The target is Immunity protein 21 from Micromonospora, possibly a single domain of it.

Target sequence: MVHRTTFSPHYGHFVLRDVWCDAGDEGESRQDAEDQVAGASTYEICVRVLSDAFKVGLELRTWASEPAPDSGLWDESRQLELHCPTGELIVEVVTSGAVMEVSPPQGAGVYGVRVHRRQADTQEFLIELWWRTPLPPADDDEDFYGDVWT

Starting binder: SLKRVYRMYDENGNFLGVAEGELKDNKVTVSADLSRPPSEFSEENLLFIISIMHRIADALSYKLRKKLEAQ

The two are predicted to dock like this:
Amino acid sequence: MVHRTTFSPHYGHFVLRDVWCDAGDEGESRQDAEDQVAGASTYEICVRVLSDAFKVGLELRTWASEPAPDSGLWDESRQLELHCPTGELIVEVVTSGAVMEVSPPQGAGVYGVRVHRRQADTQEFLIELWWRTPLPPADDDEDFYGDVWT
Amino acid sequence: SLKRVYRMYDENGNFLGVAEGELKDNKVTVSADLSRPPSEFSEENLLFIISIMHRIADALSYKLRKKLEAQ
């Protein structure tokens, strides 16, 4: 499946996460993204936007299995892993909330992720998602307490 | 009932407040208890607080929807 959107990022990043994702995961994913196009925690991918981007383009593609690497010319790419226990994903800008909602046809599972960035007339991103393995049944009906930073 | 609670900080480690959500009796509520009046925050910090509340609402609304679908 293919999803496309354009949006104005804030704070130099945007996030791809499972809808149940603990907000505390953001700290780990942002740290993993230092000096790279993207970083990951278990339930969240942090994507870095280069400074002064007024508006960015995002294309997100989902696959049943790992696709051949995209043939486009990209300035930077990284392969990561994302746990999606709900089968529902959100692309989020911290100041705007969800800018894209994605329910991959493969549903819940561990996904492989490739994030690509290039500077064209605007800053452009491609995110490729493919289902890899099932997840064990979730039994996460517990209270959660955590800390979050801008 | 199911709760999610976050203590929120700015980039300098200053405390902004606590955001809390609860799913109870098929109702989702989300609120924040801020460290100072809303008029004393920068726009950026207010938007961050709101984004955390969106995350809480998304998570608890998903759980409610799944609970109702199982009935």

None of these binders has been made or tested, so all structures and effects on binding are predictions.

The first mutant, L2A/F48L, is expected to hurt binding. L2, on the binder's first strand, lies against the target's W20, D141 and E142, whereas alanine only grazes D140 and D143. On the binder's helix, F48 covers the target's V148, W149 and T150, and leucine reaches only T150. The binder's M8 also loses the target's V148. Both replacements shrink a hydrophobic side chain, so lost packing is the likely cost. The starting binder remains the working design.

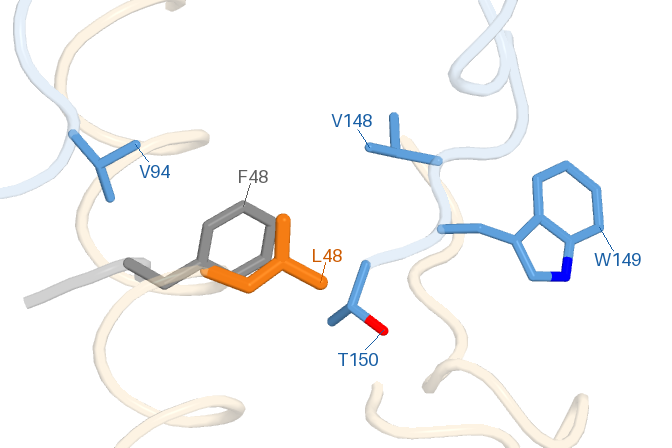
F48L beside the target's V94, V148, W149 and T150, with the old side chain gray, the new one orange and target residues blue. In every panel, a dashed line is a polar contact in that particular model; the text follows the consensus of the predictions, so the two can differ.

L2R/A59R is expected to hurt badly. No reliable binding mode emerges. The binder's L2 and the helix residue A59 both rest on the target's W20, and long, charged arginines may fit poorly around that ring, even with acidic residues nearby.

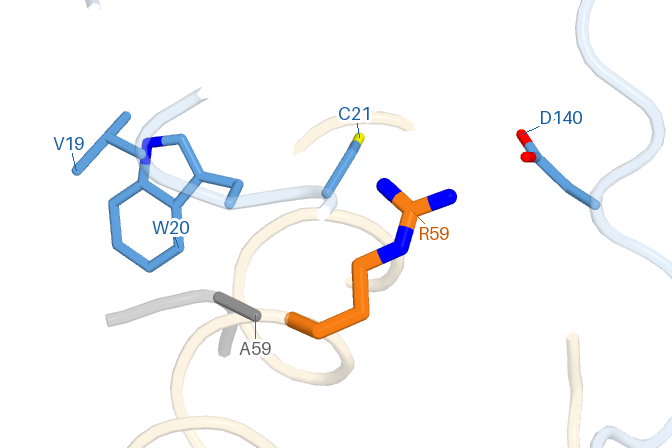
A59R with the target's V19, W20, C21 and D140.

A large loss is also expected from M8Q/L47T/K63E, which cannot be placed on the target with confidence. The first two replacements put polar groups where the binder's strand meets the target's V148 and its helix meets T95. Further along the helix, K63 leans on the target's W20 and forms a salt bridge with D141, which glutamate would probably repel.

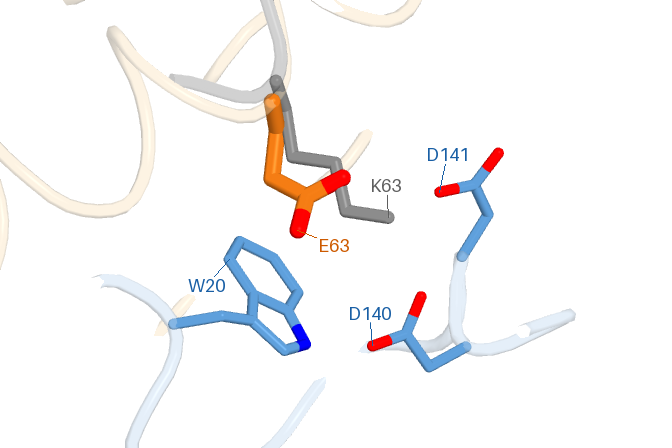
K63E overlaid on the working design's pose, near the target's W20, D140 and D141.

Y6S/R7L is expected to hurt severely, and its position on the target is uncertain. In the binder's first strand, Y6 hydrogen-bonds to the target's D22 and the backbone of A23 while packing against F144, G146 and V148. Serine is too short to span these. The binder's R7 forms a salt bridge with the target's D147, which leucine cannot do.

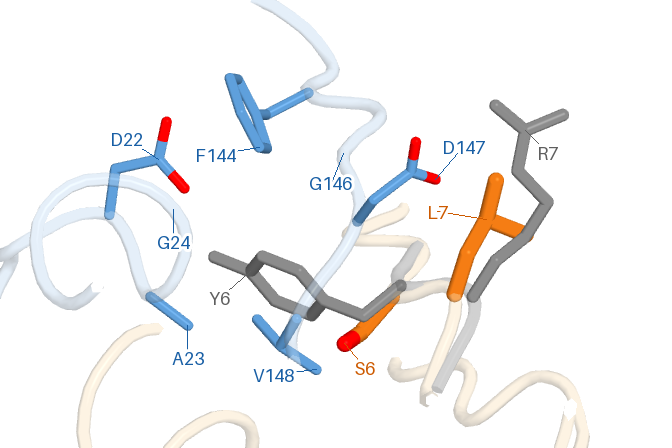
Y6S/R7L overlaid on the working design's pose, with the target's D22, A23, F144, G146, D147 and V148.

With H54L/R55I/K63Y, binding is expected to suffer greatly. The model settles on no dependable complex. All these positions lie on the binder's helix, where H54 only brushes the target's S96 and G97. R55, however, pairs with the target's E44 and E92 despite the like charge of R17 nearby, and K63 pairs with D141. Removing positive charges from this acidic surface is a plausible cause.

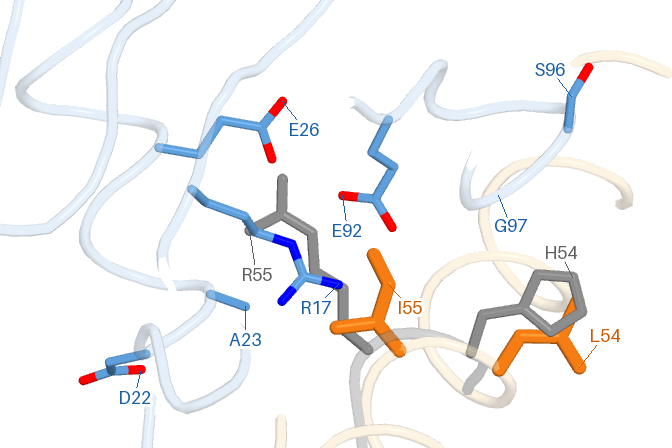
R55I and H54L overlaid on the working design's pose, among the target's R17, D22, A23, E92, S96 and G97.

S1K/L60I is expected to hurt a great deal, leaving no trustworthy pose. The binder's N-terminal S1 hardly meets the target's D143, and L60 on the helix only skims the target's W20. Such marginal contacts do not explain the result.

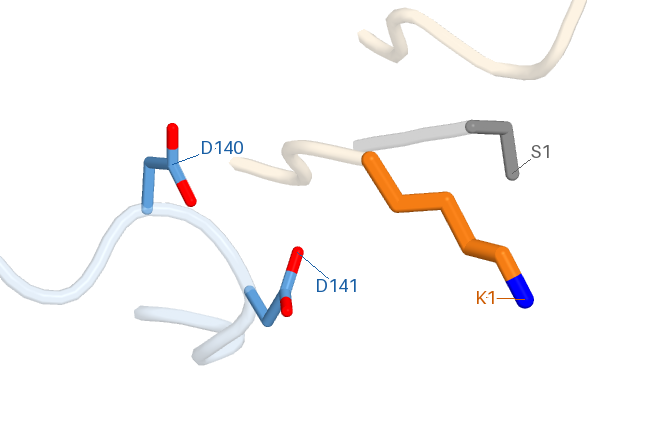
S1K near the target's D140 and D141.

For L2K/R4Y, the expectation is again that binding is badly hurt. No convincing complex forms. Both binder positions are on the first strand and touch the target's W20, and R4 also hydrogen-bonds to its backbone. Lysine may replace leucine's compact packing poorly, while tyrosine removes a flexible, positive side chain from an acidic neighborhood.

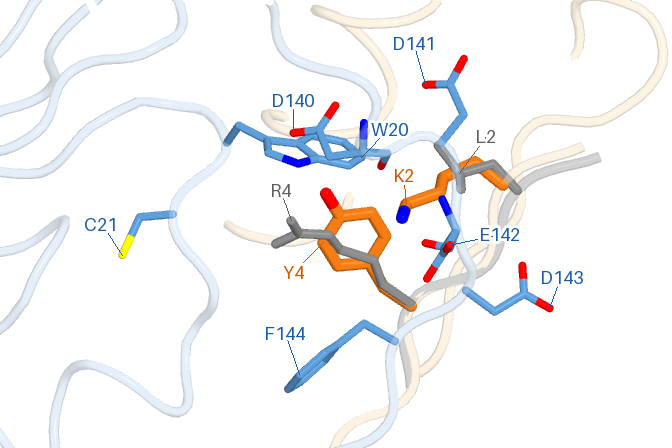
L2K/R4Y overlaid on the working design's pose, with the target's W20, D141, E142, D143 and F144.

L16Q/E44M/K66E is expected to hurt heavily, with no well-defined placement. The binder's L16, on its second strand, has no stable contact with the target. On the helix, the binder's E44 packs against the target's Y11 and hydrogen-bonds to it through the backbone, and K66 sits at the edge of the target's E88. A glutamate there could be repelled, or losing L16 could loosen the binder's fold, but the contacts do not settle the cause.

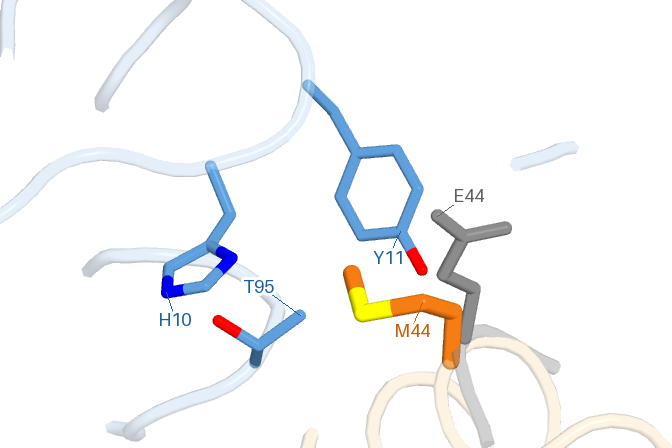
E44M overlaid on the working design's pose, beside the target's H10, Y11 and T95.

M8V/E11K is expected to help. Valine keeps methionine's contact with the target's V148, and its branched, nonpolar side chain generally suits a strand. In the following binder loop, E11 scarcely reaches the target's T150, whereas K11 makes a backbone hydrogen bond to it. A positive charge may also be more welcome near the target's acidic tail. Elsewhere, the binder's R4 gains the target's F144 and H54 gains G97, although Y6 and R55 lose A23 and R55 loses its salt bridge to E92. Neither replacement can be credited alone, and both enter the working design.

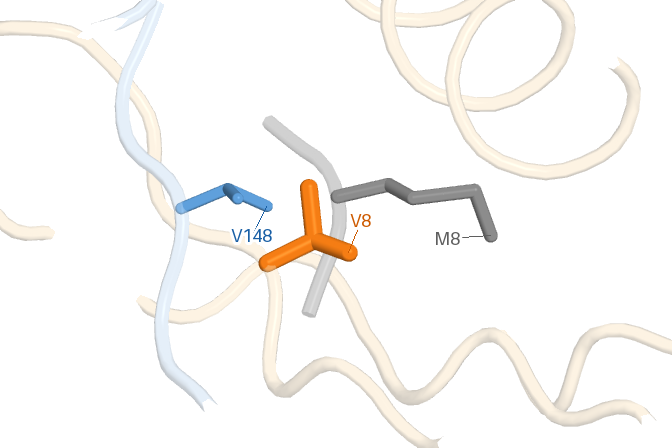
M8V against the target's V148.

The mutant R4K/V5M/K24V is expected to help further. On the binder's first strand, K4 keeps arginine's contacts with the target's W20 and F144 and adds a salt bridge to D22. M5, like valine, pairs with the backbone of the target's F144 and G146 and packs on Y145, which the binder's K3 now touches too. Position 24, on the binder's second strand, stays clear of the target. On the helix, R55 recovers the target's E92, and D58 trades R17 and I90 for a hydrogen bond to the backbone of A98. The added salt bridges may contribute to the gain. All three replacements join the working design.

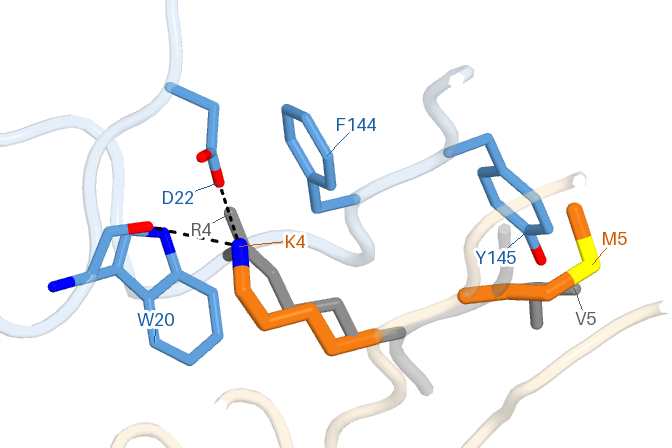
R4K/V5M with the target's W20, D22, F144 and Y145.

R7G/V8T/D58E is expected to hurt sharply. Glycine preserves the binder strand's backbone bonds to the target's G146 and V148, but gives up the packing and salt bridge with D147 and probably makes the strand more flexible. Threonine still touches the target's V148, though with a more polar side chain. On the helix, E58 loses the bond to the target's A98 and remains near the like-charged E92. The binder's K11 and H54 also lose hydrogen bonds, to the target's T150 and T95 respectively.

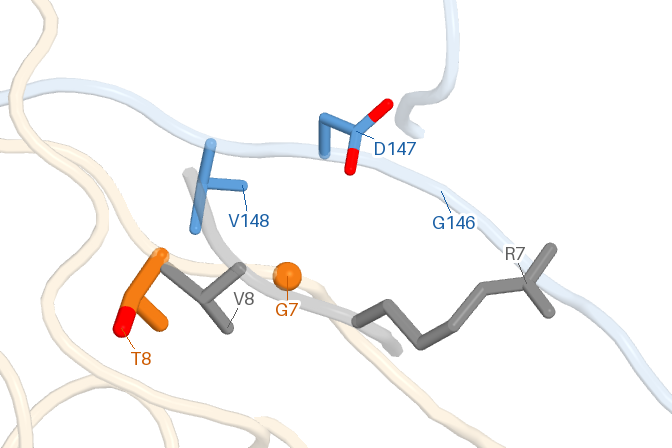
R7G/V8T alongside the target's G146, D147 and V148.

A steep drop in binding is expected for L47F/Y62N, whose pose is unresolved. On the binder's helix, L47 fits against the target's Y11 and T95, where phenylalanine may be too bulky. Y62 spreads over the target's V19, T86 and E88 and hydrogen-bonds to D140, a reach that asparagine is unlikely to match.

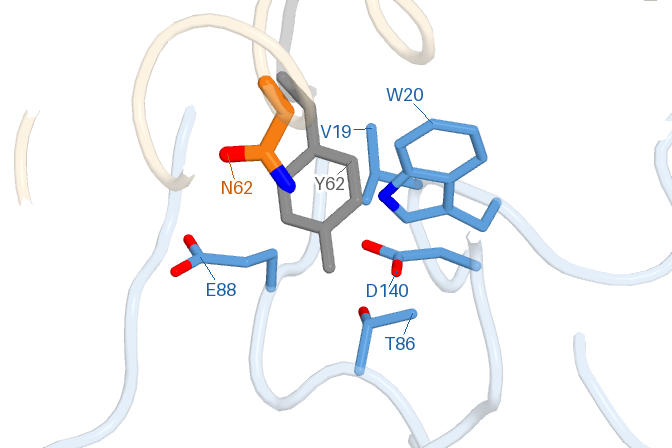
Y62N with the target's V19, W20, T86, E88 and D140.

R7L/R55D is expected to hurt badly, and yields no credible bound structure. Leucine removes the binder strand's salt bridge to the target's D147. On the helix, aspartate might suit the target's R17, but it would face E44 and E92, the acids that R55 pairs with. Lost attraction and new repulsion could both contribute.

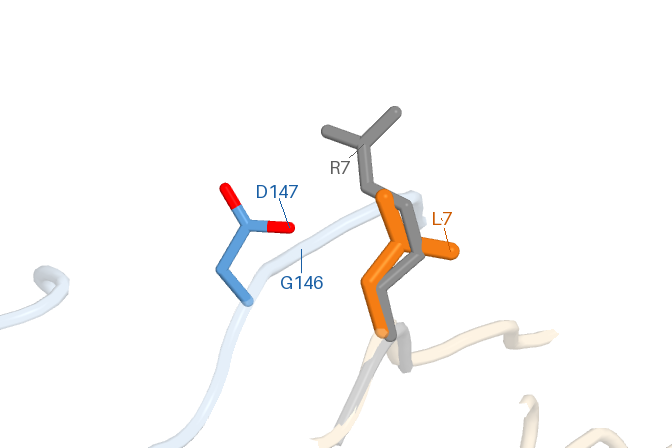
R7L overlaid on the working design's pose, next to the target's G146 and D147.

L2R/K3N/M5Y, all in the binder's first strand, is expected to hurt greatly. Arginine gives up leucine's packing on the target's W20, D141 and E142 and only grazes D140. N3 keeps contact with the target's D143 and F144 but lacks lysine's charge and its reach to Y145, while Y5 makes the same contacts as methionine. The target's Y11 loses the binder's L47 and gains its E44. Since the strands stay paired, the side-chain losses at positions 2 and 3 are the likelier explanation.

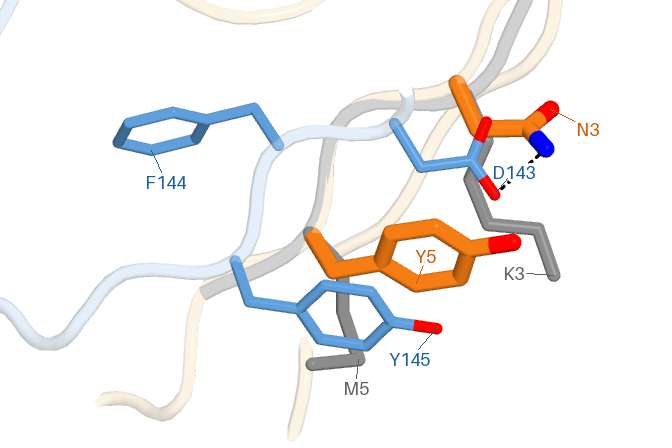
K3N/M5Y with the target's D143, F144 and Y145.

From G13S/R55E/A59D, too, a large loss is expected. Its placement is unreliable. The binder's loop residue G13 has only a glancing contact with the target's W149. On the helix, E55 would set a negative charge against the target's E44 and E92, and D59 would put another where alanine packs on W20. Both seem ill-suited to this surface.

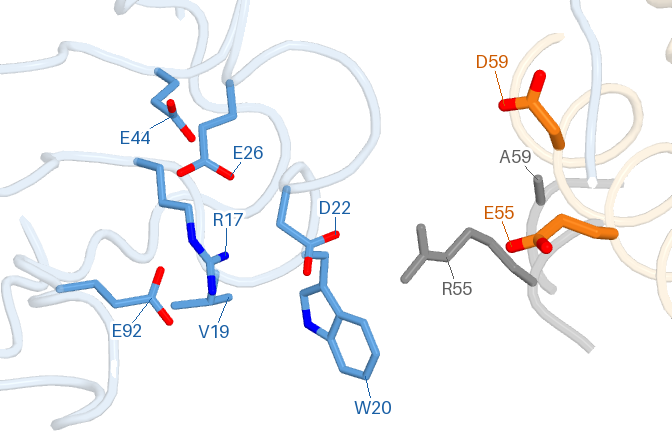
R55E/A59D among the target's R17, W20, D22, E44 and E92.

L2V/H54Q is expected to hurt. The shorter valine on the binder's strand holds on to the target's W20 but misses D141 and E142. On the helix, H54 hydrogen-bonds to the backbone of the target's T95 and G97 and packs on S96 and G97, while glutamine retains only the G97 packing. The binder's K66 also loses packing on the target's E88. New contacts from the binder's E44 to the target's Y11, and from R55 to E92, apparently do not compensate.

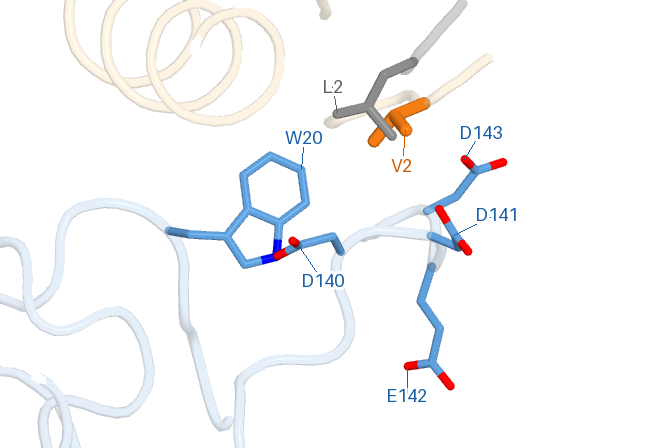
L2V with the target's W20, D140, D141, E142 and D143.

K4R/M5V, which restores two starting residues in the binder's first strand, is expected to hurt. R4 keeps the target's W20 and F144 but loses the salt bridge to D22, and V5 keeps methionine's contacts. The binder's K3, D58 and L60 lose their contacts with the target's Y145, A98 and W20, respectively. Because V24 is still present, this suggests that the K4 and M5 pair contributes to the earlier gain, though it does not separate the two.

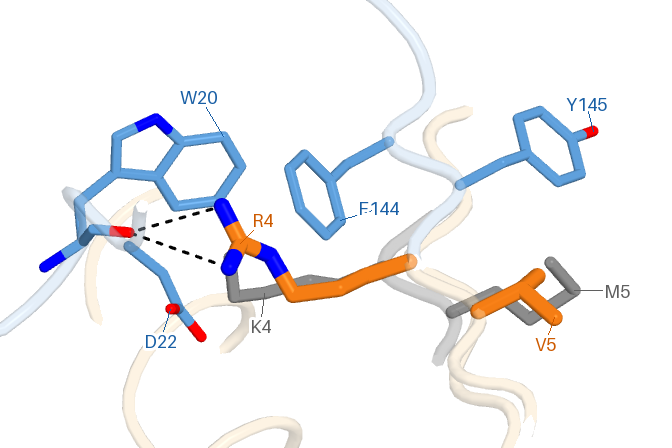
K4R/M5V with the target's W20, D22, F144 and Y145.

The best design overall carries R4K/V5M/M8V/E11K/K24V. It is predicted to bind much better than the starting binder, and its interface is modelled with confidence.

Final binder: SLKKMYRVYDKNGNFLGVAEGELVDNKVTVSADLSRPPSEFSEENLLFIISIMHRIADALSYKLRKKLEAQ

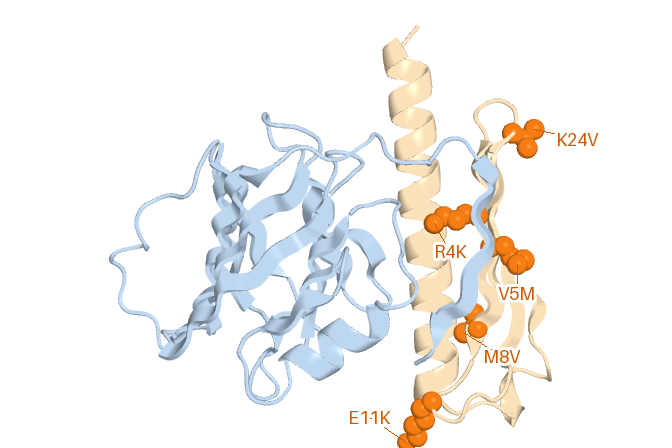
The final complex, with the target pale blue, the binder pale orange and side chains that differ from the start as orange spheres.

The predictions favor a binder that pairs a strand with the target's F144 to T150 and lays a helix alongside it. Most replacements are tested in groups, so individual preferences are inferences. On the binder's strand, the favored residues are leucine at 2 against the target's W20, lysine at 4 for D22 together with methionine at 5 on Y145, tyrosine at 6 spanning D22 and V148, and arginine at 7 for D147. Valine at 8 is favored together with lysine in the loop at 11.

On the binder's helix, the predictions favor leucine at 47 by the target's Y11 and T95, phenylalanine at 48 over V148 to T150, histidine at 54 for the backbone of T95 and G97, alanine at 59 against W20, and tyrosine at 62 across V19, T86 and E88. Positive side chains belong at binder positions 55, 63, 65 and 66, facing the target's E44, E92, D140, D141 and E88. The predictions argue against acids opposite these acidic patches, smaller side chains at binder positions 2, 6, 48 and 62, and charges at 2 or 59, where the binder packs on the target's W20.